# Designing an antibody Fv against a Rotaria DRBM domain-containing protein

The target is a DRBM domain-containing protein from Rotaria: MQQASPIKVINDLARRNKIFVEYRLEKESGPAHAKIYTVRLYVGDKDYVGTERSIKLAQRAAAQLALDDHRNLLITNNYDQDISQTNGKIYS

The starting Fv, numbered sequentially along each chain, is: VH: QVQLVQSGAEVKKPGASVKVSCETSGYDFTKDVISWVRQAPGHGLEWMGWIIVESGRTNYAQKLQGRVTMTTDTSTSTAYMELRSLRSDDTAVYYCARTDIVDRVLAYWGQGTLVTVSS VL: DIQMTQSPSSVSASVGDRVTITCRASQGIDDYLAWFQHKPGKAPKLLIYAADNLQSGVPSRFSGSGSGTDFTLTISSLQPEDFATYYCQQYFLTPYTFGQGTRLEIK

Predicted starting complex, target first:
Amino acid sequence: MQQASPIKVINDLARRNKIFVEYRLEKESGPAHAKIYTVRLYVGDKDYVGTERSIKLAQRAAAQLALDDHRNLLITNNYDQDISQTNGKIYS
Amino acid sequence: QVQLVQSGAEVKKPGASVKVSCETSGYDFTKDVISWVRQAPGHGLEWMGWIIVESGRTNYAQKLQGRVTMTTDTSTSTAYMELRSLRSDDTAVYYCARTDIVDRVLAYWGQGTLVTVSS
Amino acid sequence: DIQMTQSPSSVSASVGDRVTITCRASQGIDDYLAWFQHKPGKAPKLLIYAADNLQSGVPSRFSGSGSGTDFTLTISSLQPEDFATYYCQQYFLTPYTFGQGTRLEIK
């Protein structure tokens, strides 16, 4: 039921933290019927690479790596606070 | 109010270089991403690249790699685009545009700078 | 690169007409699609972002729709000041790319 795209989750977290997110098509390789795409995702100064058979899948792979690395992202505190709601602040 | 004011028109010979300036005001330049877009006569808009002001990291369109340099001067809130080894097909109006760090859209544009490359 | 293809290349219409311009991406771009209006001698003007969000200050007769690969810009009742060239632009990933443009002429 909850299938939020890693792309959407990373973009939303970065937006809340005013961190610039960039998806860059780095490479297209292979024959026309079996193209491979490499996408590099920057979240601030951190970068993550996805390589898949479509641009969107490569972006999702890179975004998933960023989510897996959440402890090292500048946006981790707001993400953890949003899900835990432990600091007592009221947000509208 | 947000403003981007570009340097004036230039006429250059093939092989020369051009450096276009884009002076910004009305917002925090250091939190900005400045894109450059050009339009050759009779053609559509072409994204050239951007520079992230805070980090200095650039992203250039592949066809321009090796010929373009984008820089900033935060003391004057000014972005620069230098294009080297000019060819006649580089004749175009060059625009700078603010790329919002949150939305990544090009909401604010400079007035454009015509660069004419001819013998 | 993600190629953006607009249709039609040009359109002639009368004041009051409903005009629709289409844009197709060569690969899926979700809703990371913007529409620009460009008049001679002026900078491009952002009309629509995220496929269907109206930019502040843009008249409500402009609207956008679509997701994935197929997008439309609609002007519900054409005004004389709408004479311009219209561009779609994907910002899903760099290099950002624009459609070739649609020139709208007012009869």

All structures and effects on binding are computed rather than measured, reflecting how a prediction model judges the interface.

## Heavy-chain R57S and light-chain F92K

Heavy-chain R57 forms a salt bridge with target E22, lies against Y42 and sits near the like-charged R24. Light-chain F92 touches target Q59 and makes a backbone hydrogen bond to it. What happens with R57S and F92K together?

The modelled interaction gets much weaker, and the starting design remains the reference. No reliable binding arrangement emerges, so new contacts cannot be read. Losing the salt bridge may contribute, but either replacement could be responsible.

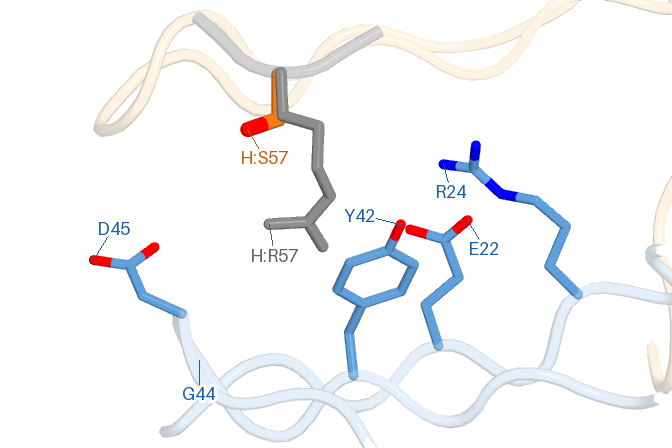
Heavy-chain R57S is overlaid on the earlier pose, with the old side chain gray, the new one orange and target E22, R24, Y42, G44 and D45 blue. Throughout, dashed lines are the polar contacts of just the one model drawn; only those that persist from model to model count as bonds in the text.

## Heavy-chain V33I

In CDR-H1, V33 rests against target F20. What does the extra carbon of V33I do?

It weakens the modelled interaction, so valine stays. Isoleucine still meets target F20 and some contacts appear elsewhere, but the salt bridge from heavy-chain R57 to target E22 disappears, as does the hydrogen bond from light-chain F92 to target Q59. The added bulk may shift how the antibody sits.

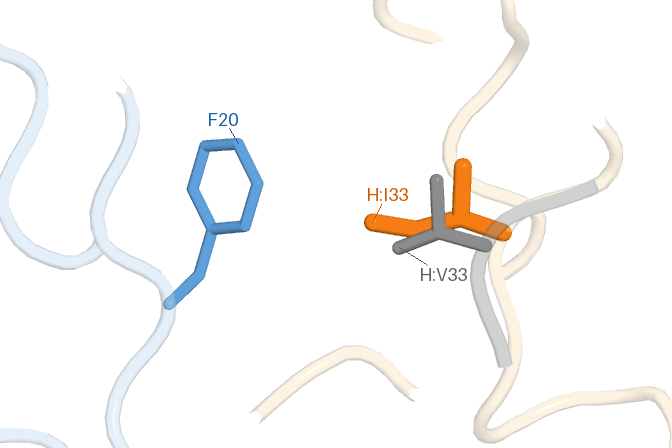
Heavy-chain V33I is shown beside target F20.

## Light-chain L93P

L93 in CDR-L3 contacts target Y23, L25 and I55. How does the shorter, more rigid L93P fare?

The modelled interaction gets stronger, and this design becomes the reference. Proline keeps only the contact with target I55. Light-chain Q27 gains a hydrogen bond to target Y37, while light-chain F92 loses its bond to target Q59. A compact side chain may let the loop settle more comfortably.

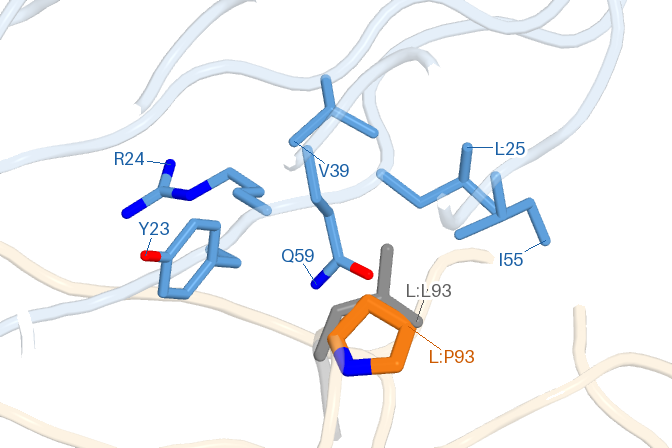
Light-chain L93P appears among target Y23, R24, L25, V39, I55 and Q59.

## Heavy-chain I101F

I101 in CDR-H3 touches target F20. Does an aromatic ring, through I101F, make a difference?

The modelled interaction stays about the same, and the replacement is not kept. Phenylalanine reaches target K18 and I19 as well as F20, so there seems to be room here, though filling it brings no evident reward.

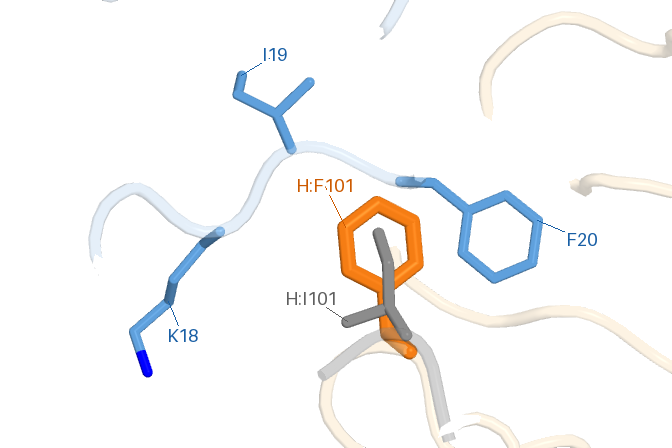
Heavy-chain I101F is drawn with target K18, I19 and F20.

## Heavy-chain N59S and V102N

N59 in CDR-H2 hydrogen-bonds to target E22 and leans on R24, while V102 in CDR-H3 touches target R15. What follows from N59S with V102N?

Little changes in the modelled interaction, and the reference stands. Serine keeps the bond to target E22 but leaves R24. Asparagine still touches target R15 and adds a backbone hydrogen bond to it. Both replacements may be tolerated, or their effects may cancel.

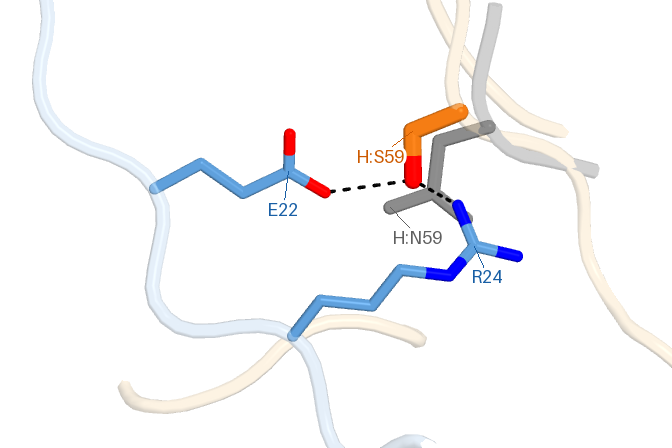
Heavy-chain N59S is shown with target E22 and R24.

## Heavy-chain S55N and T99V

S55 in CDR-H2 has no consistent target contact, and T99 in CDR-H3 lies against target F20. How do S55N and T99V work out together?

The pair strengthens the modelled interaction, and both enter the reference. The longer asparagine hydrogen-bonds to target D45. Valine keeps the contact with target F20 while exchanging a hydroxyl for a methyl, which probably suits that nonpolar ring. This trial cannot separate their contributions.

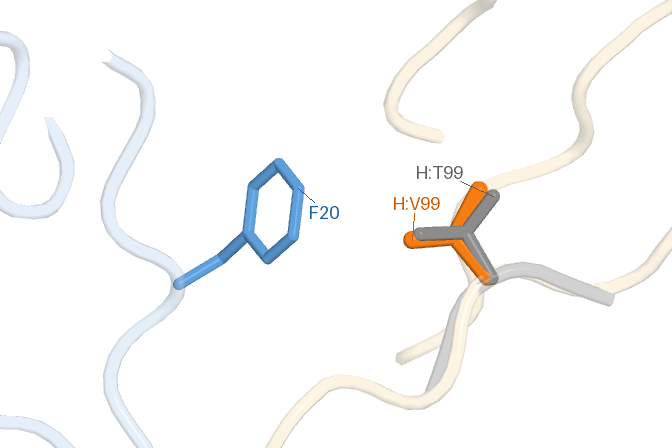
Heavy-chain T99V appears next to target F20.

## Heavy-chain V102S

V102 sits against target R15. What comes of making it small and polar with V102S?

The modelled interaction holds roughly steady, and valine is retained. Serine still touches target R15, although heavy-chain D103 loses its salt bridge to that arginine. Neither the bridge nor a hydrophobic side chain at heavy-chain 102 appears essential.

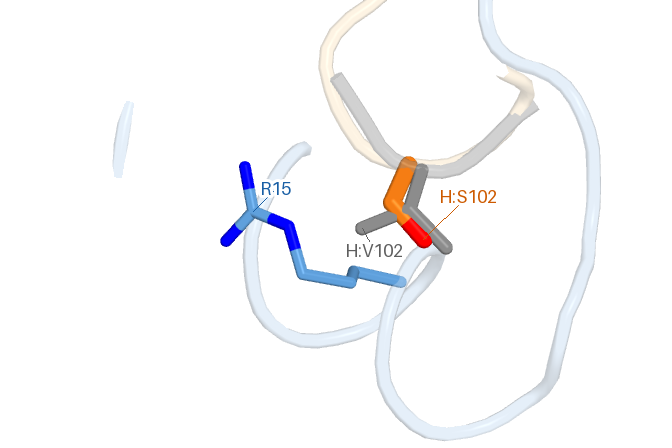
Heavy-chain V102S is drawn beside target R15.

## Heavy-chain R57L

In the reference, R57 pairs with target E22 near R24, touches Y42 and hydrogen-bonds to the backbone of G44. What does the nonpolar R57L do?

A much weaker modelled interaction results, so arginine stays. Leucine keeps only the contact with target Y42, and heavy-chain V99 comes away from target F20. Hydrophobic contact alone apparently cannot replace the charge pairing and hydrogen bonding of arginine.

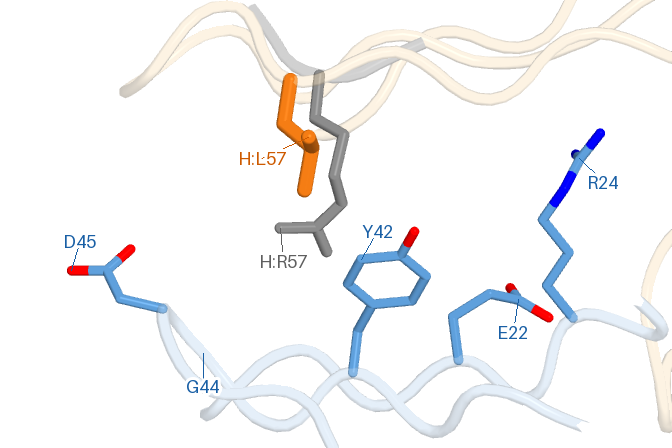
Heavy-chain R57L is shown with target E22, R24, Y42, G44 and D45.

## Heavy-chain R104W

R104 in CDR-H3 lies against target F20. How does the broad ring of R104W fare?

The modelled interaction is about as strong as before, and the reference is unchanged. Tryptophan touches target N11, F20, V21 and Y23, while the salt bridge between heavy-chain D103 and target R15 is lost. Wider contact does not by itself mean stronger predicted binding.

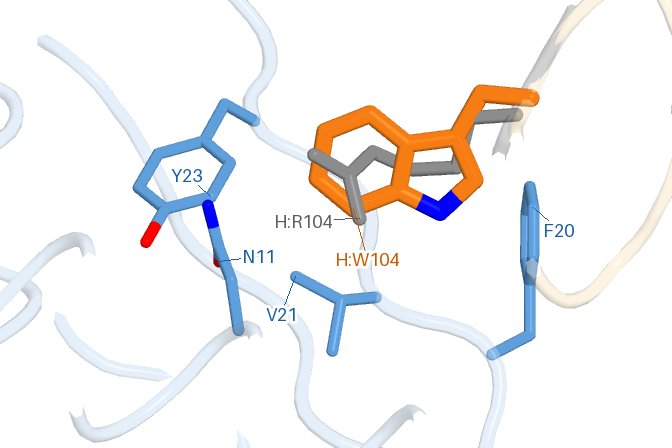
Heavy-chain R104W appears with target N11, F20, V21 and Y23.

## Heavy-chain R57W and R104V

Heavy-chain R57 engages target E22, Y42 and G44, and heavy-chain R104 touches target F20. What if R57W and R104V make both hydrophobic?

The modelled interaction weakens sharply, and neither replacement is kept. The antibody cannot be placed with confidence, leaving its contacts unknown. The earlier leucine result makes the loss of heavy-chain R57 a likely cause, though R104V may contribute.

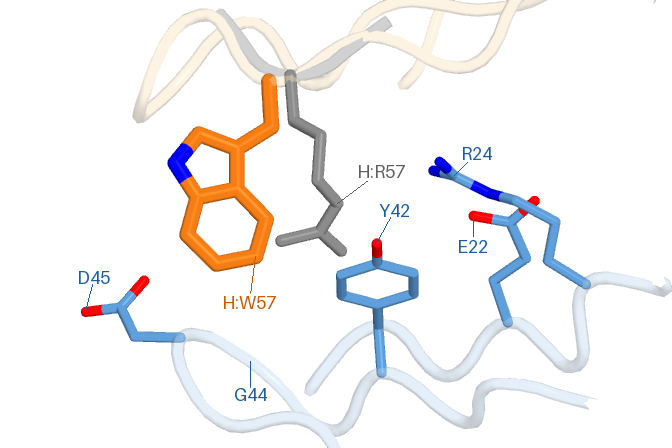
Heavy-chain R57W is drawn with target E22, R24, Y42, G44 and D45.

## Light-chain F92Y and T94S

In CDR-L3, F92 now touches target I7, Y23 and Q59. Light-chain T94 pairs backbone to backbone with target Y23 and L25 and also hydrogen-bonds to the Y23 backbone. What do the conservative replacements F92Y and T94S do?

They make the modelled interaction much weaker and are dropped. Tyrosine gains a hydrogen bond to target N11 but leaves Q59, while serine preserves the bonds of threonine. Heavy-chain N55 also loses its bond to target D45. The new hydroxyl may redirect the ring, or serine may loosen the loop, but neither effect is isolated.

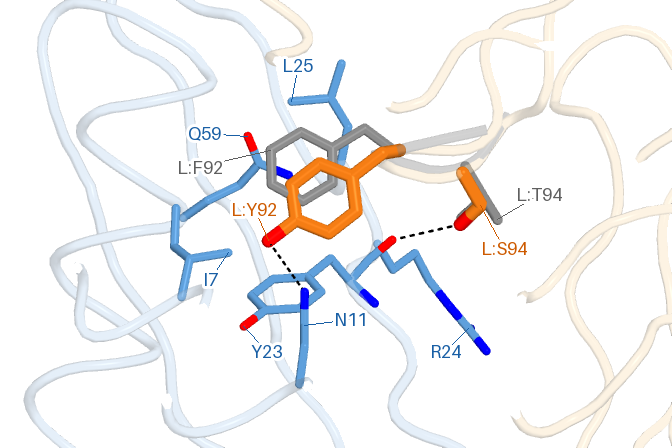
Light-chain F92Y and T94S are shown among target I7, N11, Y23, R24, L25 and Q59.

## Heavy-chain R104T and light-chain T94L

Heavy-chain R104 contacts target F20, and light-chain T94 bonds to the target backbone at Y23 and L25. What is the effect of R104T with T94L?

The modelled interaction is far weaker, so the reference stands. No dependable pose is available to show the new contacts. Leucine lacks the hydroxyl and beta branch of threonine, which could disturb the backbone pairing, although R104T may also matter.

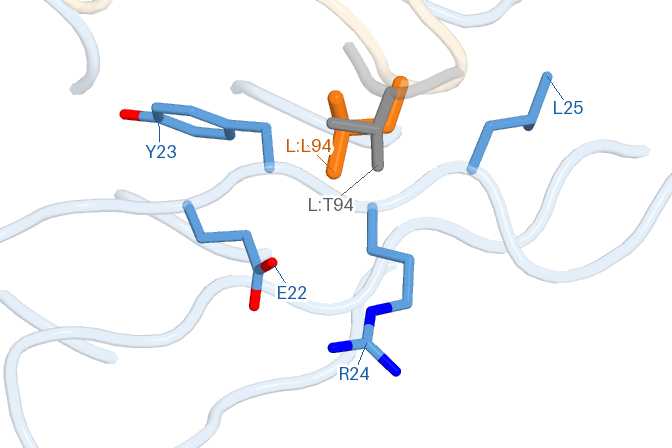
Light-chain T94L is overlaid on the earlier pose beside target E22, Y23, R24 and L25.

## Heavy-chain R57H

R57 reaches target E22, Y42 and the backbone of G44. How does R57H, with its polar ring, compare?

The modelled interaction gets weaker, and arginine is retained. Histidine gives up those contacts and only grazes target D45, although heavy-chain N59 and light-chain T94 make new contacts with target E22. Being shorter and mostly uncharged, it probably cannot do the work of arginine.

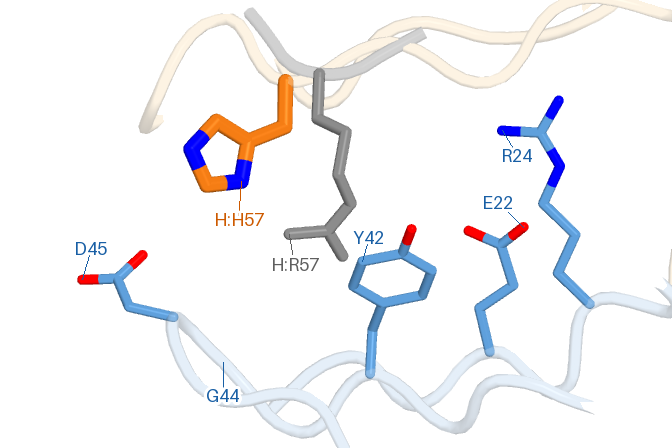
Heavy-chain R57H appears with target E22, R24, Y42, G44 and D45.

## Light-chain P93V

P93 touches only target I55. What changes with P93V?

The modelled interaction grows stronger, and valine joins the reference. It contacts target Y23, R24, L25 and I55, and light-chain F92 now reaches target I55 too. The gain comes despite losing the salt bridge from heavy-chain D103 to target R15. Valine is compact and favors an extended backbone, which plausibly suits a position alongside a target strand.

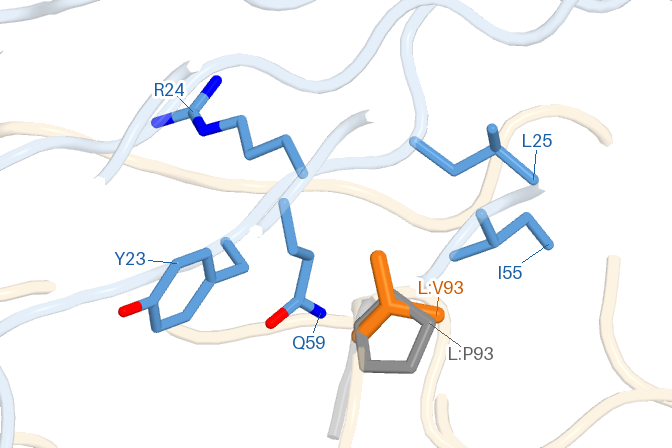
Light-chain P93V is drawn among target Y23, R24, L25, I55 and Q59.

## Light-chain V93F

V93 meets both the target strand at Y23 to L25 and the target helix at I55. What does the larger V93F do here?

It greatly weakens the modelled interaction, so valine stays. Phenylalanine touches only target Y23 and Q59. Light-chain D1 loses its backbone hydrogen bond to target E28, and light-chain I2 leaves target I55. Together with the leucine and proline results, this suggests a space suited to small side chains.

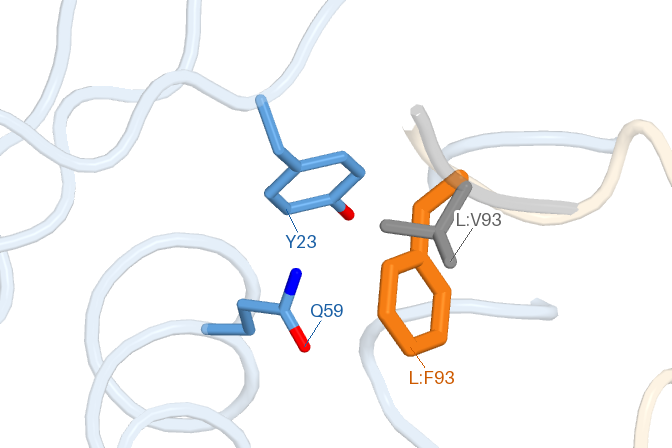
Light-chain V93F is shown with target Y23 and Q59, with the old binder overlaid on the new pose.

## Light-chain G28R

G28 in CDR-L1 only brushes target K56. Does adding a long, positive side chain through G28R matter?

The modelled interaction is essentially unchanged, and glycine remains. Arginine likewise makes only glancing contact with target K56, so the two charges can probably stay apart.

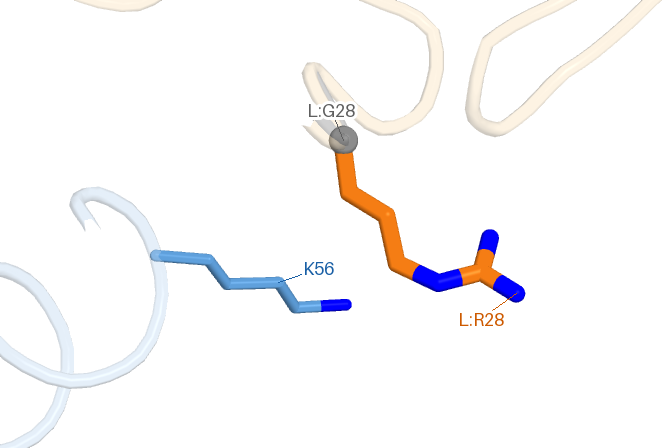
Light-chain G28R appears beside target K56.

## Heavy-chain D103L

D103 in CDR-H3 now makes only marginal contact with target R15. What happens when D103L removes its charge?

There is no appreciable change in the modelled interaction, and the replacement is not adopted. Leucine finds no lasting partner on the target. With the salt bridge already absent from the reference, there is presumably little to lose.

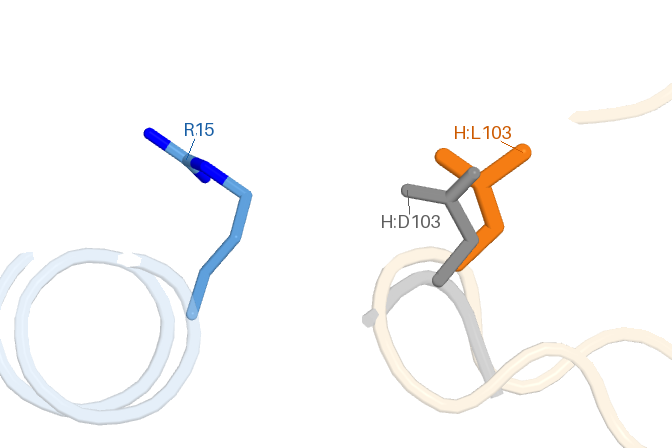
Heavy-chain D103L is drawn with target R15.

## Heavy-chain V33L and light-chain Q27L

Heavy-chain V33 touches target F20. Light-chain Q27, in CDR-L1, rests on target I55 and hydrogen-bonds to its backbone and to target Y37. How do V33L and Q27L fare together?

The modelled interaction becomes much weaker, and both are discarded. The leucines still touch those target residues, but the hydrogen bonds of glutamine are gone. Heavy-chain R57 also loses its salt bridge to target E22, as it does with V33I, and heavy-chain T58 loses its backbone bond to target R24. Either lost polarity or added bulk could be responsible.

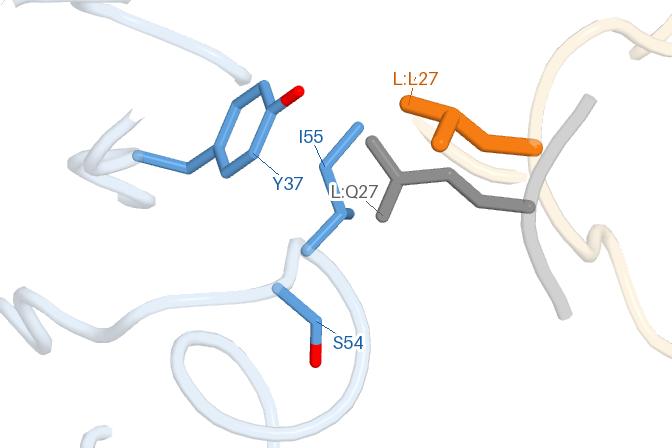
Light-chain Q27L is shown with target Y37, S54 and I55.

## Heavy-chain S55N and T99V with light-chain L93V

The best design carries these three replacements, the last reached by way of proline, and its modelled interaction is much stronger than that of the starting Fv.

Its sequence is: VH: QVQLVQSGAEVKKPGASVKVSCETSGYDFTKDVISWVRQAPGHGLEWMGWIIVENGRTNYAQKLQGRVTMTTDTSTSTAYMELRSLRSDDTAVYYCARVDIVDRVLAYWGQGTLVTVSS VL: DIQMTQSPSSVSASVGDRVTITCRASQGIDDYLAWFQHKPGKAPKLLIYAADNLQSGVPSRFSGSGSGTDFTLTISSLQPEDFATYYCQQYFVTPYTFGQGTRLEIK

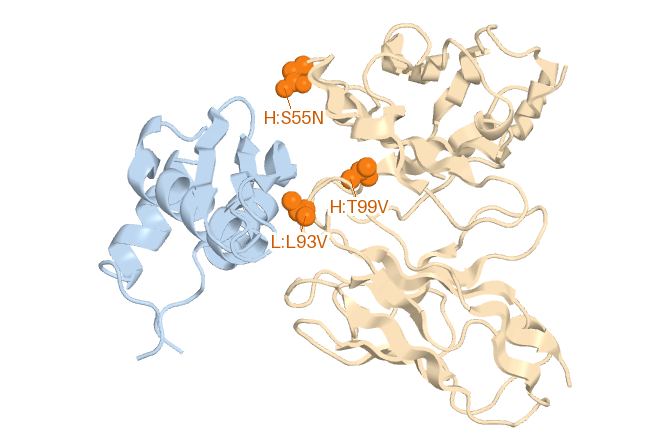
The whole final complex shows the target in pale blue and the binder in pale orange, with heavy-chain S55N and T99V and light-chain L93V as orange spheres.

## What this target wants from a binder

The predictions favor a largely hydrophobic cradle for target F20, formed by heavy-chain V33, W50, I52, V99 and I101. Beside it, they favor arginine at heavy-chain 57, which reaches target E22 and the G44 backbone as neither leucine nor histidine does. Heavy-chain N55 adds a hydrogen bond to target D45, though its benefit is seen only together with heavy-chain V99.

On the light chain, they favor a compact, nonpolar residue at 93, with valine the best of those tried, next to the backbone pairing of T94 with target Y23 and L25. Keeping light-chain F92, T94 and the hydrogen-bonding Q27 also looks prudent, although that evidence comes from paired replacements.

The predictions argue against removing heavy-chain R57 or enlarging heavy-chain V33 or light-chain V93. Single replacements at heavy-chain 101 to 104 and light-chain 28 leave predicted binding about the same, even when they add contacts or break the salt bridge to target R15.